# Tuning a minibinder against a ketosynthase family 3 protein

The target is a ketosynthase family 3 (KS3) domain-containing protein from leotiomyceta: MPNASAQSELIRNTYKRAGLDLTRSRDRPQYFEAHGTVTGDPIEAEAISSAFFPKDSESEIALDGRPLYVGSIKTVIGHSEGAAGIAGMMKASLALERSTIPPNLLLNELSATVRPFCSNLRVLQKAQQWPDVDESQPRRASVNSFGFGGTNAHAILES

The starting binder has 88 residues: GPDIRVFLVFRDEDTGDEFDPTVKFVDDDDDDNKLLLVIVFTDDDGNEVLTIYIYLNKKTGEIYLLIKDADGNVFRIPLPNVRPFLFQ

A model of the two together, with the target as the first chain:
Amino acid sequence: MPNASAQSELIRNTYKRAGLDLTRSRDRPQYFEAHGTVTGDPIEAEAISSAFFPKDSESEIALDGRPLYVGSIKTVIGHSEGAAGIAGMMKASLALERSTIPPNLLLNELSATVRPFCSNLRVLQKAQQWPDVDESQPRRASVNSFGFGGTNAHAILES
Amino acid sequence: GPDIRVFLVFRDEDTGDEFDPTVKFVDDDDDDNKLLLVIVFTDDDGNEVLTIYIYLNKKTGEIYLLIKDADGNVFRIPLPNVRPFLFQ
């Protein structure tokens, strides 16, 4: 499994290759489909936090108070690492089509090791309407998938 | 849905090499299998060098890959062993 720095770098590189600037609120995602369980994976939580809410930034995102919603299909299906990545992409695609942030079924409490990285992350127990975006801004989701045949992957989906 | 744009990057765990293939969500069925995704890797000249087709077996619920190389050879691969095809 990649460390938090490597995971964060992949996220940032994916946004850069997509022509997106994470310092701009309009280029950021509203939803993140995590590779691991959100509540028990401090390495991934740190990576997500550092990629989208860097500590030294007084970015408009942190001051704007808009969270990043985080979910994981693995709280439901649990196994089959490559299939879980595909299922995560399909979940994010459906969420975009329905303009709905999906809940995290079977959610556990955040562990003490994860909690420090979650001040700007939100993990829902109930579905919620996709947050409003400006008319010219796409709805956007990020998807992590690690261990796919010796590779790690990040996807950005826009609707 | 047909209107979703996708940007996908793979990174090799050992070398750090990155690839950003073309991804399409598809709605193409036959009686027993549903094609979910096509991922196309191209070289710098635009030639297709590897294509991964992701299928759902509608009877079992299993997801499997068919991998087509540049020579047209097709392999059915249990998830998730695709690294030898991506980073030669």
């Amino acid at each position: 499994m990649p460390n938090a720095s490597a995971q964060s770098e992949l996220i940032r590189n994916t946004y850069k290759r997509a022509g997106l600037d994470l310092t701009r609120s309009r280029d950021r995602p509203q939803y993140f489909e995590a590779h691991g369980t959100v509540t028990g994976d401090p390495i991934e939580a740190e990576a997500i936090s550092s990629a989208f809410f860097p500590k030294d930034s007084e970015s408009e995102i942190a001051l704007d108070g808009r969270p990043l919603y985080v979910g994981s299909i693995k709280t439901v299906i649990g196994h089959s690492e490559g299939a879980a990545g595909i299922a995560g992409m399909m979940k994010a695609s459906l969420a975009l089509e329905r303009s709905t942030i999906p809940p995290n079924l079977l959610l556990n409490e955040l562990s003490a090791t994860v909690r420090p990285f979650c001040s700007n992350l939100r993990v829902l127990q109930k579905a919620q309407q996709w947050p409003d975006v400006d008319e010219s801004q796409p709805r956007r989701a990020s998807v992590n998938s690690f261990g796919f045949g010796g590779t790690n992957a990040h996807a950005i989906l826009e609707s | 849905g047909p209107d979703i744009r996708v940007f996908l990057v793979f990174r090799d765990e050992d070398t750090g090499d990155e690839f950003d293939p073309t991804v399409k969500f598809v709605d193409d069925d036959d009686d027993d299998n549903k094609l979910l995704l096509v991922i196309v890797f191209t070289d710098d000249d635009g030639n297709e060098v590897l294509t991964i087709y992701i299928y759902l077996n509608k009877k079992t619920g299993e997801i499997y890959l068919l991998i087509k190389d540049a020579d047209g050879n097709v392999f059915r691969i249990p998830l998730p062993n695709v690294r030898p095809f991506l980073f030669q």

All structures here are modeled, so read every binding effect as a prediction rather than a measurement.

The binder's first strand pairs with target strand Asn152 to Glu158 through backbone hydrogen bonds. Nearby target helices offer polar partners at Asn13 and Arg17 and a hydrophobic surface at Ile86 and Met90.

Each trial makes two swaps in the incumbent, the best design so far. Residues belong to the binder unless marked as the target's.

## Trial 1: Gly1Ala and Leu79Ala

Both positions lie in loops: Gly1 hydrogen-bonds through its backbone to target Glu97, and Leu79 rests against target Ala83 and Ile86. The swaps make predicted binding essentially no different, so the incumbent stays. Ala1 has no lasting partner and Ala79 only grazes target Ala83, suggesting that the lost contacts matter little.

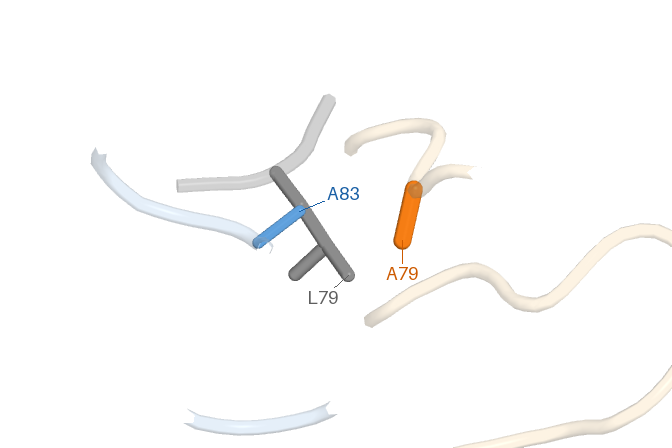
Leu79Ala near target Ala83, with the old binder overlaid on the new pose (old side chain gray, new orange, target residues blue). Each close-up shows one of several predicted models, with close polar atoms joined by dashes; only those that persist from model to model count as bonds in the text.

## Trial 2: Arg11Ala and Leu79Ser

Arg11, on the first strand, touches target Glu9 and Leu10, hydrogen-bonds to target Ala6's backbone and pairs with target Asn152. Leu79 meets target Ala83 and Ile86. This variant is predicted to be a far weaker binder than the incumbent. No reliable pose emerges to explain why, though the earlier tolerance of Ala79 casts suspicion on Arg11Ala.

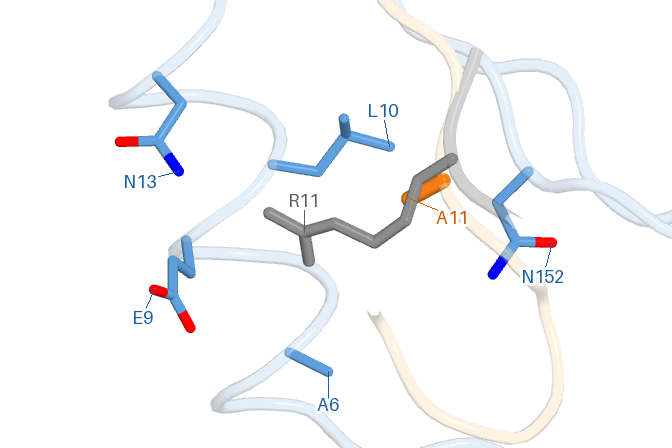
Arg11Ala beside target Ala6, Glu9 and Leu10.

## Trial 3: Arg11Met and Leu79Glu

The same two residues give way to a flexible hydrophobic chain and an acid. If these swaps are made, binding is expected to be poorer. Met11 keeps target Leu10 and Asn152 but loses target Ala6 and Glu9, while Glu79 disengages. Methionine lacks arginine's hydrogen-bond donors, and glutamate probably suits the nonpolar patch badly.

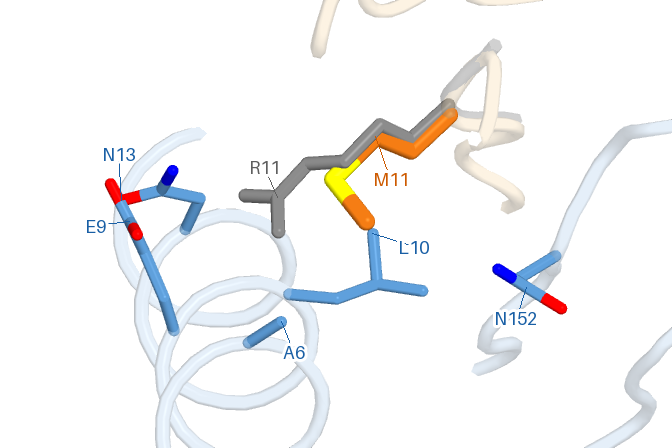
Arg11Met beside target Glu9, Leu10 and Asn152.

## Trial 4: Glu18Ile and Leu79Lys

Glu18, on the second strand, hydrogen-bonds to target Asn13 and salt-bridges target Arg17; Leu79 covers target Ala83 and Ile86. The model's output for this pair is impaired binding. Ile18 leans on target Arg17 without either polar link, a plausible cost. However, Lys79 also loses its hold, and Val9 and Phe25 shed some packing.

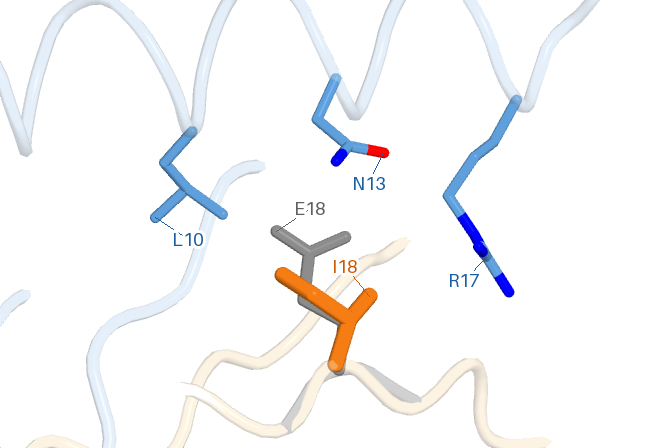
Glu18Ile near target Asn13 and Arg17.

## Trial 5: Ile54Arg and Pro80Trp

Ile54, on the fifth strand, sits against target Ile86, while loop residue Pro80 has no regular partner. The swaps leave a far weaker predicted binder, with no trustworthy pose. A charge facing hydrophobic surface could be responsible, as could replacing a loop-stiffening proline with a bulky ring.

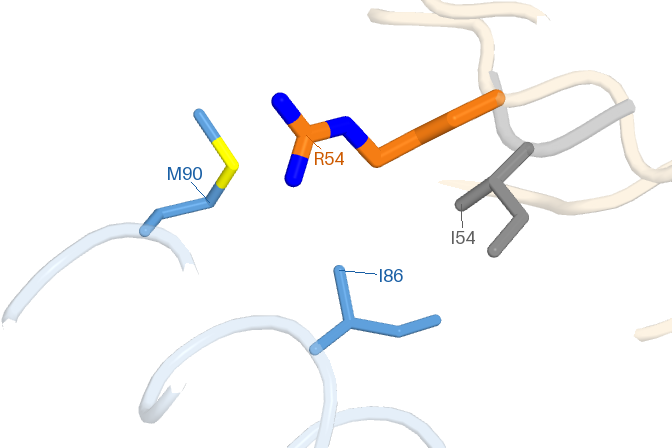
Ile54Arg near target Ile86 and Met90, with the variant overlaid on the earlier pose.

## Trial 6: Leu8Phe and Arg11Tyr

On the first strand, Leu8 touches target Ala155, and Arg11 reaches target Ala6, Glu9 and Leu10. These swaps make predicted binding much weaker. The binder cannot be placed with confidence, so crowding of the paired strands by the rings is only a guess.

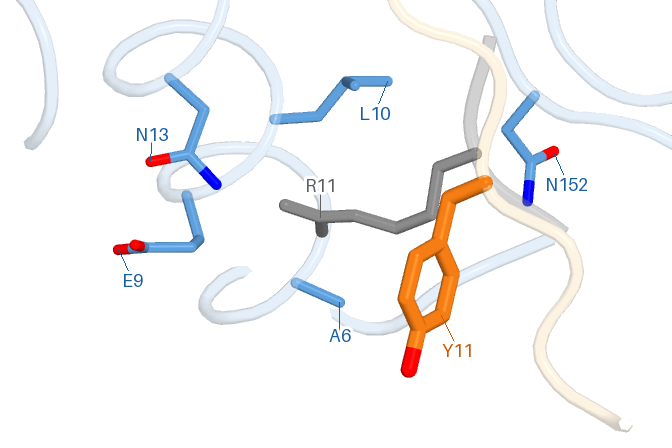
Arg11Tyr beside target Ala6, Glu9 and Leu10.

## Trial 7: Leu8Tyr and Leu36His

Leu8 meets target Ala155, whereas Leu36, on the fourth strand, makes no persistent contact. The variant is modeled as a weaker binder than the incumbent. Tyr8 keeps target Ala155 and adds a backbone hydrogen bond to target Arg17, but Arg11 loses its bond to target Ala6 and Glu18 its salt bridge. Those losses may outweigh the gains.

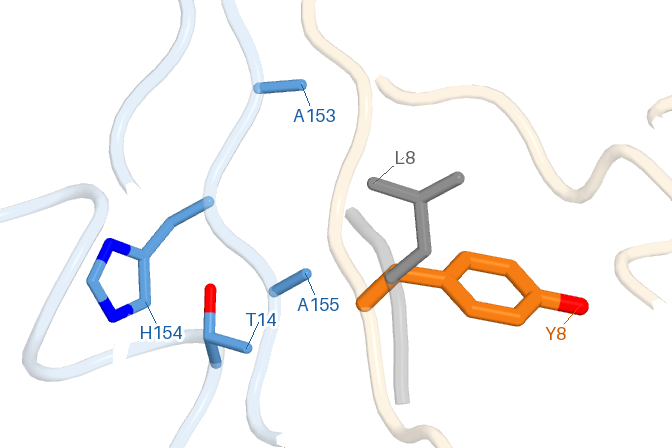
Leu8Tyr near target Thr14 and Ala155.

## Trial 8: Phe7Ile and Asp20Gln

Phe7, on the first strand, lies against target Ala18 and Ile156; loop residue Asp20 salt-bridges target Arg17. If both swaps are made, binding is expected to be better, and this variant becomes the incumbent.

Ile7 keeps target Ala18 and the backbone bond to target Ile156, while Gln20 merely brushes target Arg17. Fewer contacts do not explain a gain. Isoleucine's preference for strands might help, but neither swap is tested alone.

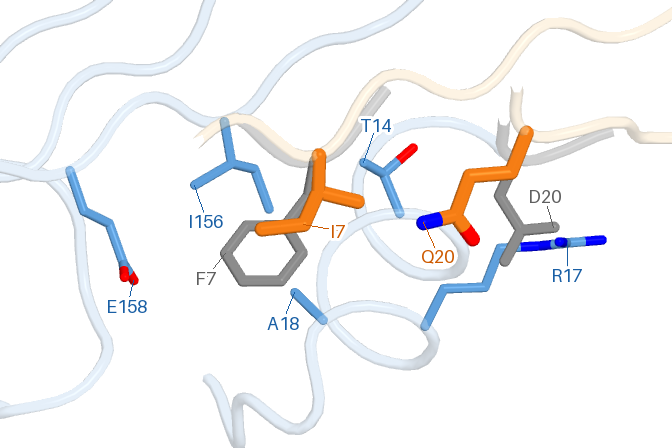
Phe7Ile and Asp20Gln near target Arg17, Ala18 and Ile156.

## Trial 9: Arg11Ile and Glu18Ala

In this incumbent, Arg11 salt-bridges target Glu9, and Glu18 holds target Asn13 and Arg17. The model returns impaired binding. Ile11 retains only target Leu10 and Asn152, and Ala18 scarcely reaches target Arg17. Losing charge pairing along this helix is the likely cause.

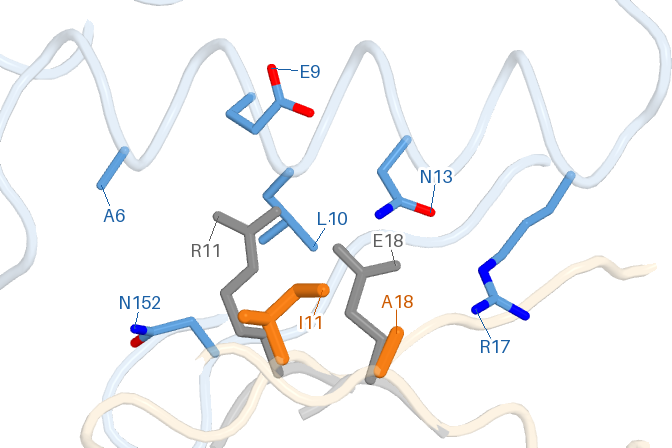
Arg11Ile and Glu18Ala near target Glu9, Asn13 and Arg17.

## Trial 10: Ile4Thr and Glu13Gln

These loop residues flank the first strand: Ile4 touches target Ser93, Leu96 and Leu157, and Glu13 engages target Gly150 to Asn152. The swaps leave a roughly equal predicted binder and are not kept. Thr4 holds only target Leu157, while Gln13 reproduces glutamate's contacts, so that charge appears dispensable.

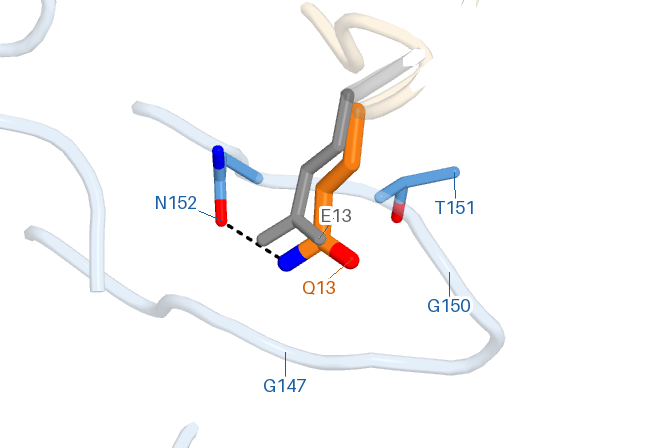
Glu13Gln beside target Gly150, Thr151 and Asn152.

## Trial 11: Arg11His and Gln88Phe

Arg11 engages target Ala6, Glu9 and Leu10, and terminal Gln88 touches target Leu105. The pair makes computed binding much the same, so the incumbent stands. His11 keeps only the backbone bond to target Asn152, while Phe88 settles among target Ala95, Thr100, Pro102, Pro103 and Ala127. This packing may offset a loss, or histidine may simply be tolerated.

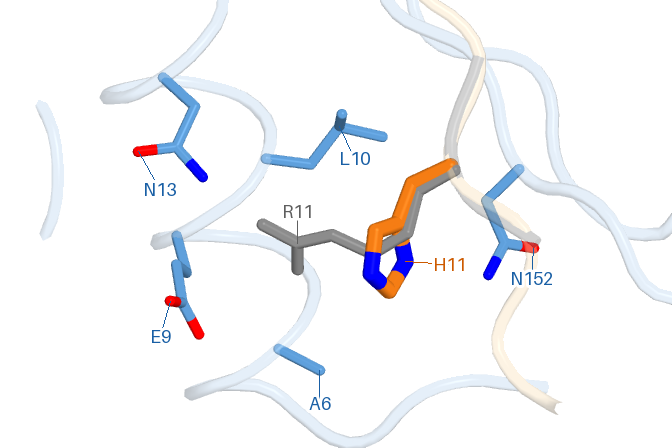
Arg11His beside target Glu9, Leu10 and Asn152.

## Trial 12: Phe10Gln and Leu86Phe

Phe10, on the first strand, nestles against target Phe148, Thr151 and Ala153; Leu86, in the tail, meets target Lys91 and Leu94. This variant is a weaker predicted binder than the incumbent. Gln10 hydrogen-bonds to target Thr151 but loses target Ala153, while Phe86 adds target Ile73. The hydrogen bond probably cannot replace the ring's hydrophobic burial, although Phe86 may share responsibility.

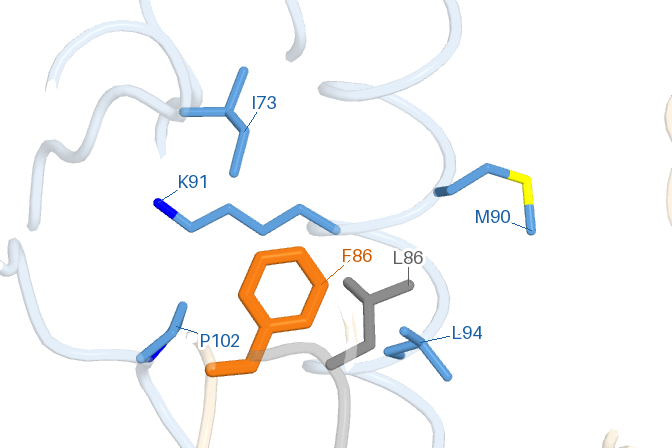
Leu86Phe near target Ile73, Lys91 and Leu94, with the old binder overlaid on the new pose.

## Trial 13: Ile7Trp and Phe85Leu

Ile7 touches target Ala18, and tail residue Phe85 covers target Val76 and Ile77. With these swaps, binding is expected to be comparable, and the incumbent remains. Trp7 spreads onto target Ile156 and Glu158, while Leu85 meets target Ile73 and Val76. Extra bulk at position 7 seems to buy little.

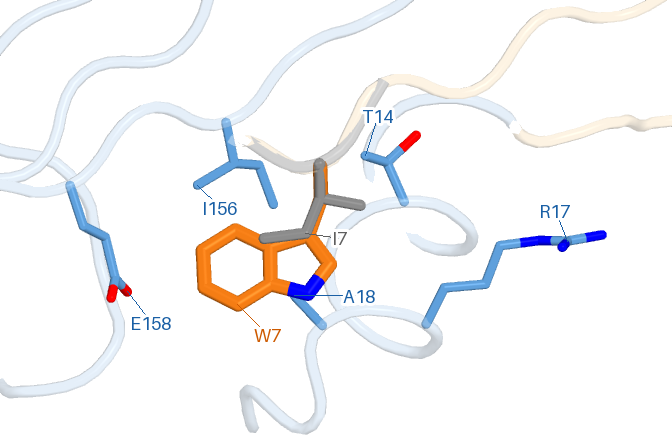
Ile7Trp near target Ala18, Ile156 and Glu158.

## Trial 14: Ile7Leu and Leu86Met

Ile7 rests on target Ala18, and Leu86 on target Lys91 and Leu94. The model reports essentially unaltered binding, so neither swap carries forward. Both replacements preserve those contacts, and Leu7 adds target Arg17. Similar hydrophobic chains appear interchangeable here, which weakens the case for a special role for isoleucine.

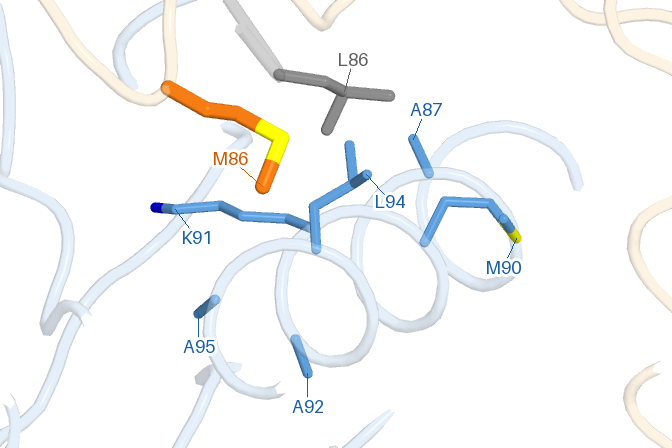
Leu86Met beside target Lys91 and Leu94.

## Trial 15: Leu36Ile and Val82Leu

In the incumbent, Leu36 touches target Met90, while loop residue Val82 skims target Ile77 and Ala87. The swaps leave a stronger predicted binder, which becomes the incumbent.

Ile36 loses regular contact, and Leu82 only grazes target Ile73, Ala87 and Met90. Elsewhere, Leu35 and Leu56 gain target Met90 and Ile52 gains target Phe148, though Leu86 loses target Lys91. The benefit may be indirect, through better seating of the binder's sheet.

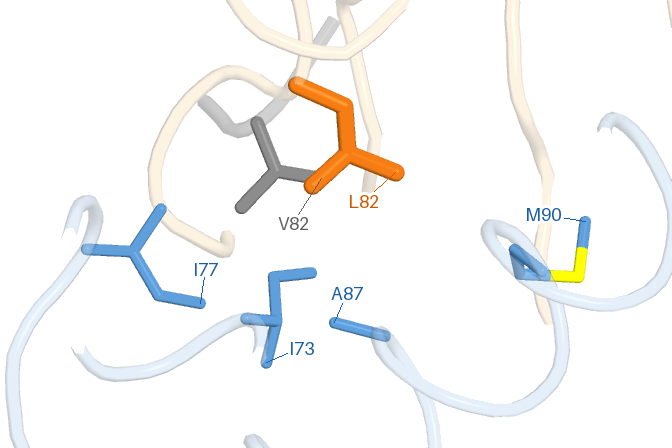
Val82Leu near target Ile73, Ile77, Ala87 and Met90.

## Trial 16: Leu56Phe and Gln88Asn

Leu56, on the fifth strand, lies against target Met90 and Leu94, and Gln88 now just reaches target Thr100. The swaps make predicted binding about the same and are dropped. Phe56 keeps both partners and Asn88 has none, while Leu35, Ile52 and Ile63 lose contacts. The larger ring may merely displace its neighbors.

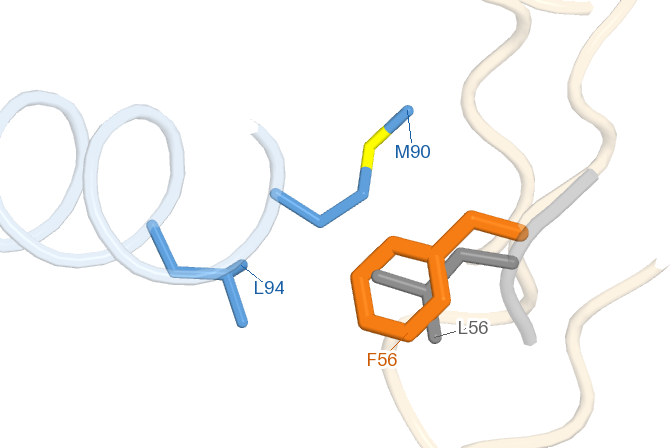
Leu56Phe beside target Met90 and Leu94.

## The final design

The best design comes from trial 15 and carries Phe7Ile, Asp20Gln, Leu36Ile and Val82Leu: GPDIRVILVFRDEDTGDEFQPTVKFVDDDDDDNKLILVIVFTDDDGNEVLTIYIYLNKKTGEIYLLIKDADGNVFRIPLPNLRPFLFQ

It is predicted to bind far better than the start. Its interface is confidently modeled, with Gln20 now hydrogen-bonding to target Arg17.

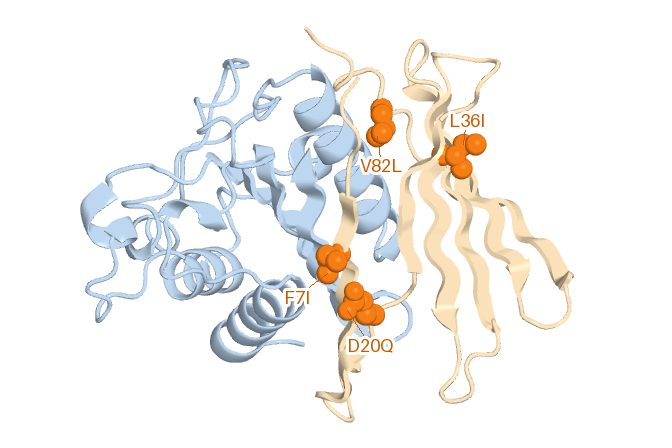
The final complex, with the target pale blue, the binder pale orange and the changed side chains as orange spheres.

## What this target wants

The predictions favor a binder strand, Arg5 to Arg11, paired with target Asn152 to Glu158. They support keeping leucine at position 8 and phenylalanine at 10, while position 7 accepts several hydrophobic shapes. Arg11 and Glu18 supply complementary charges for target Glu9 and Arg17, whereas positions 13 and 20 manage with neutral glutamine.

They also favor a hydrophobic face, including Phe25, Leu35, Leu37, Ile54 and Leu56, over the target helix around Ile86, Met90 and Leu94.

Because the swaps come in pairs, the warnings are tentative. The models disfavor charge at positions 54 and 79, aromatic rings at 8, glutamine at 10, and alanine or hydrophobic replacements at 11 and 18.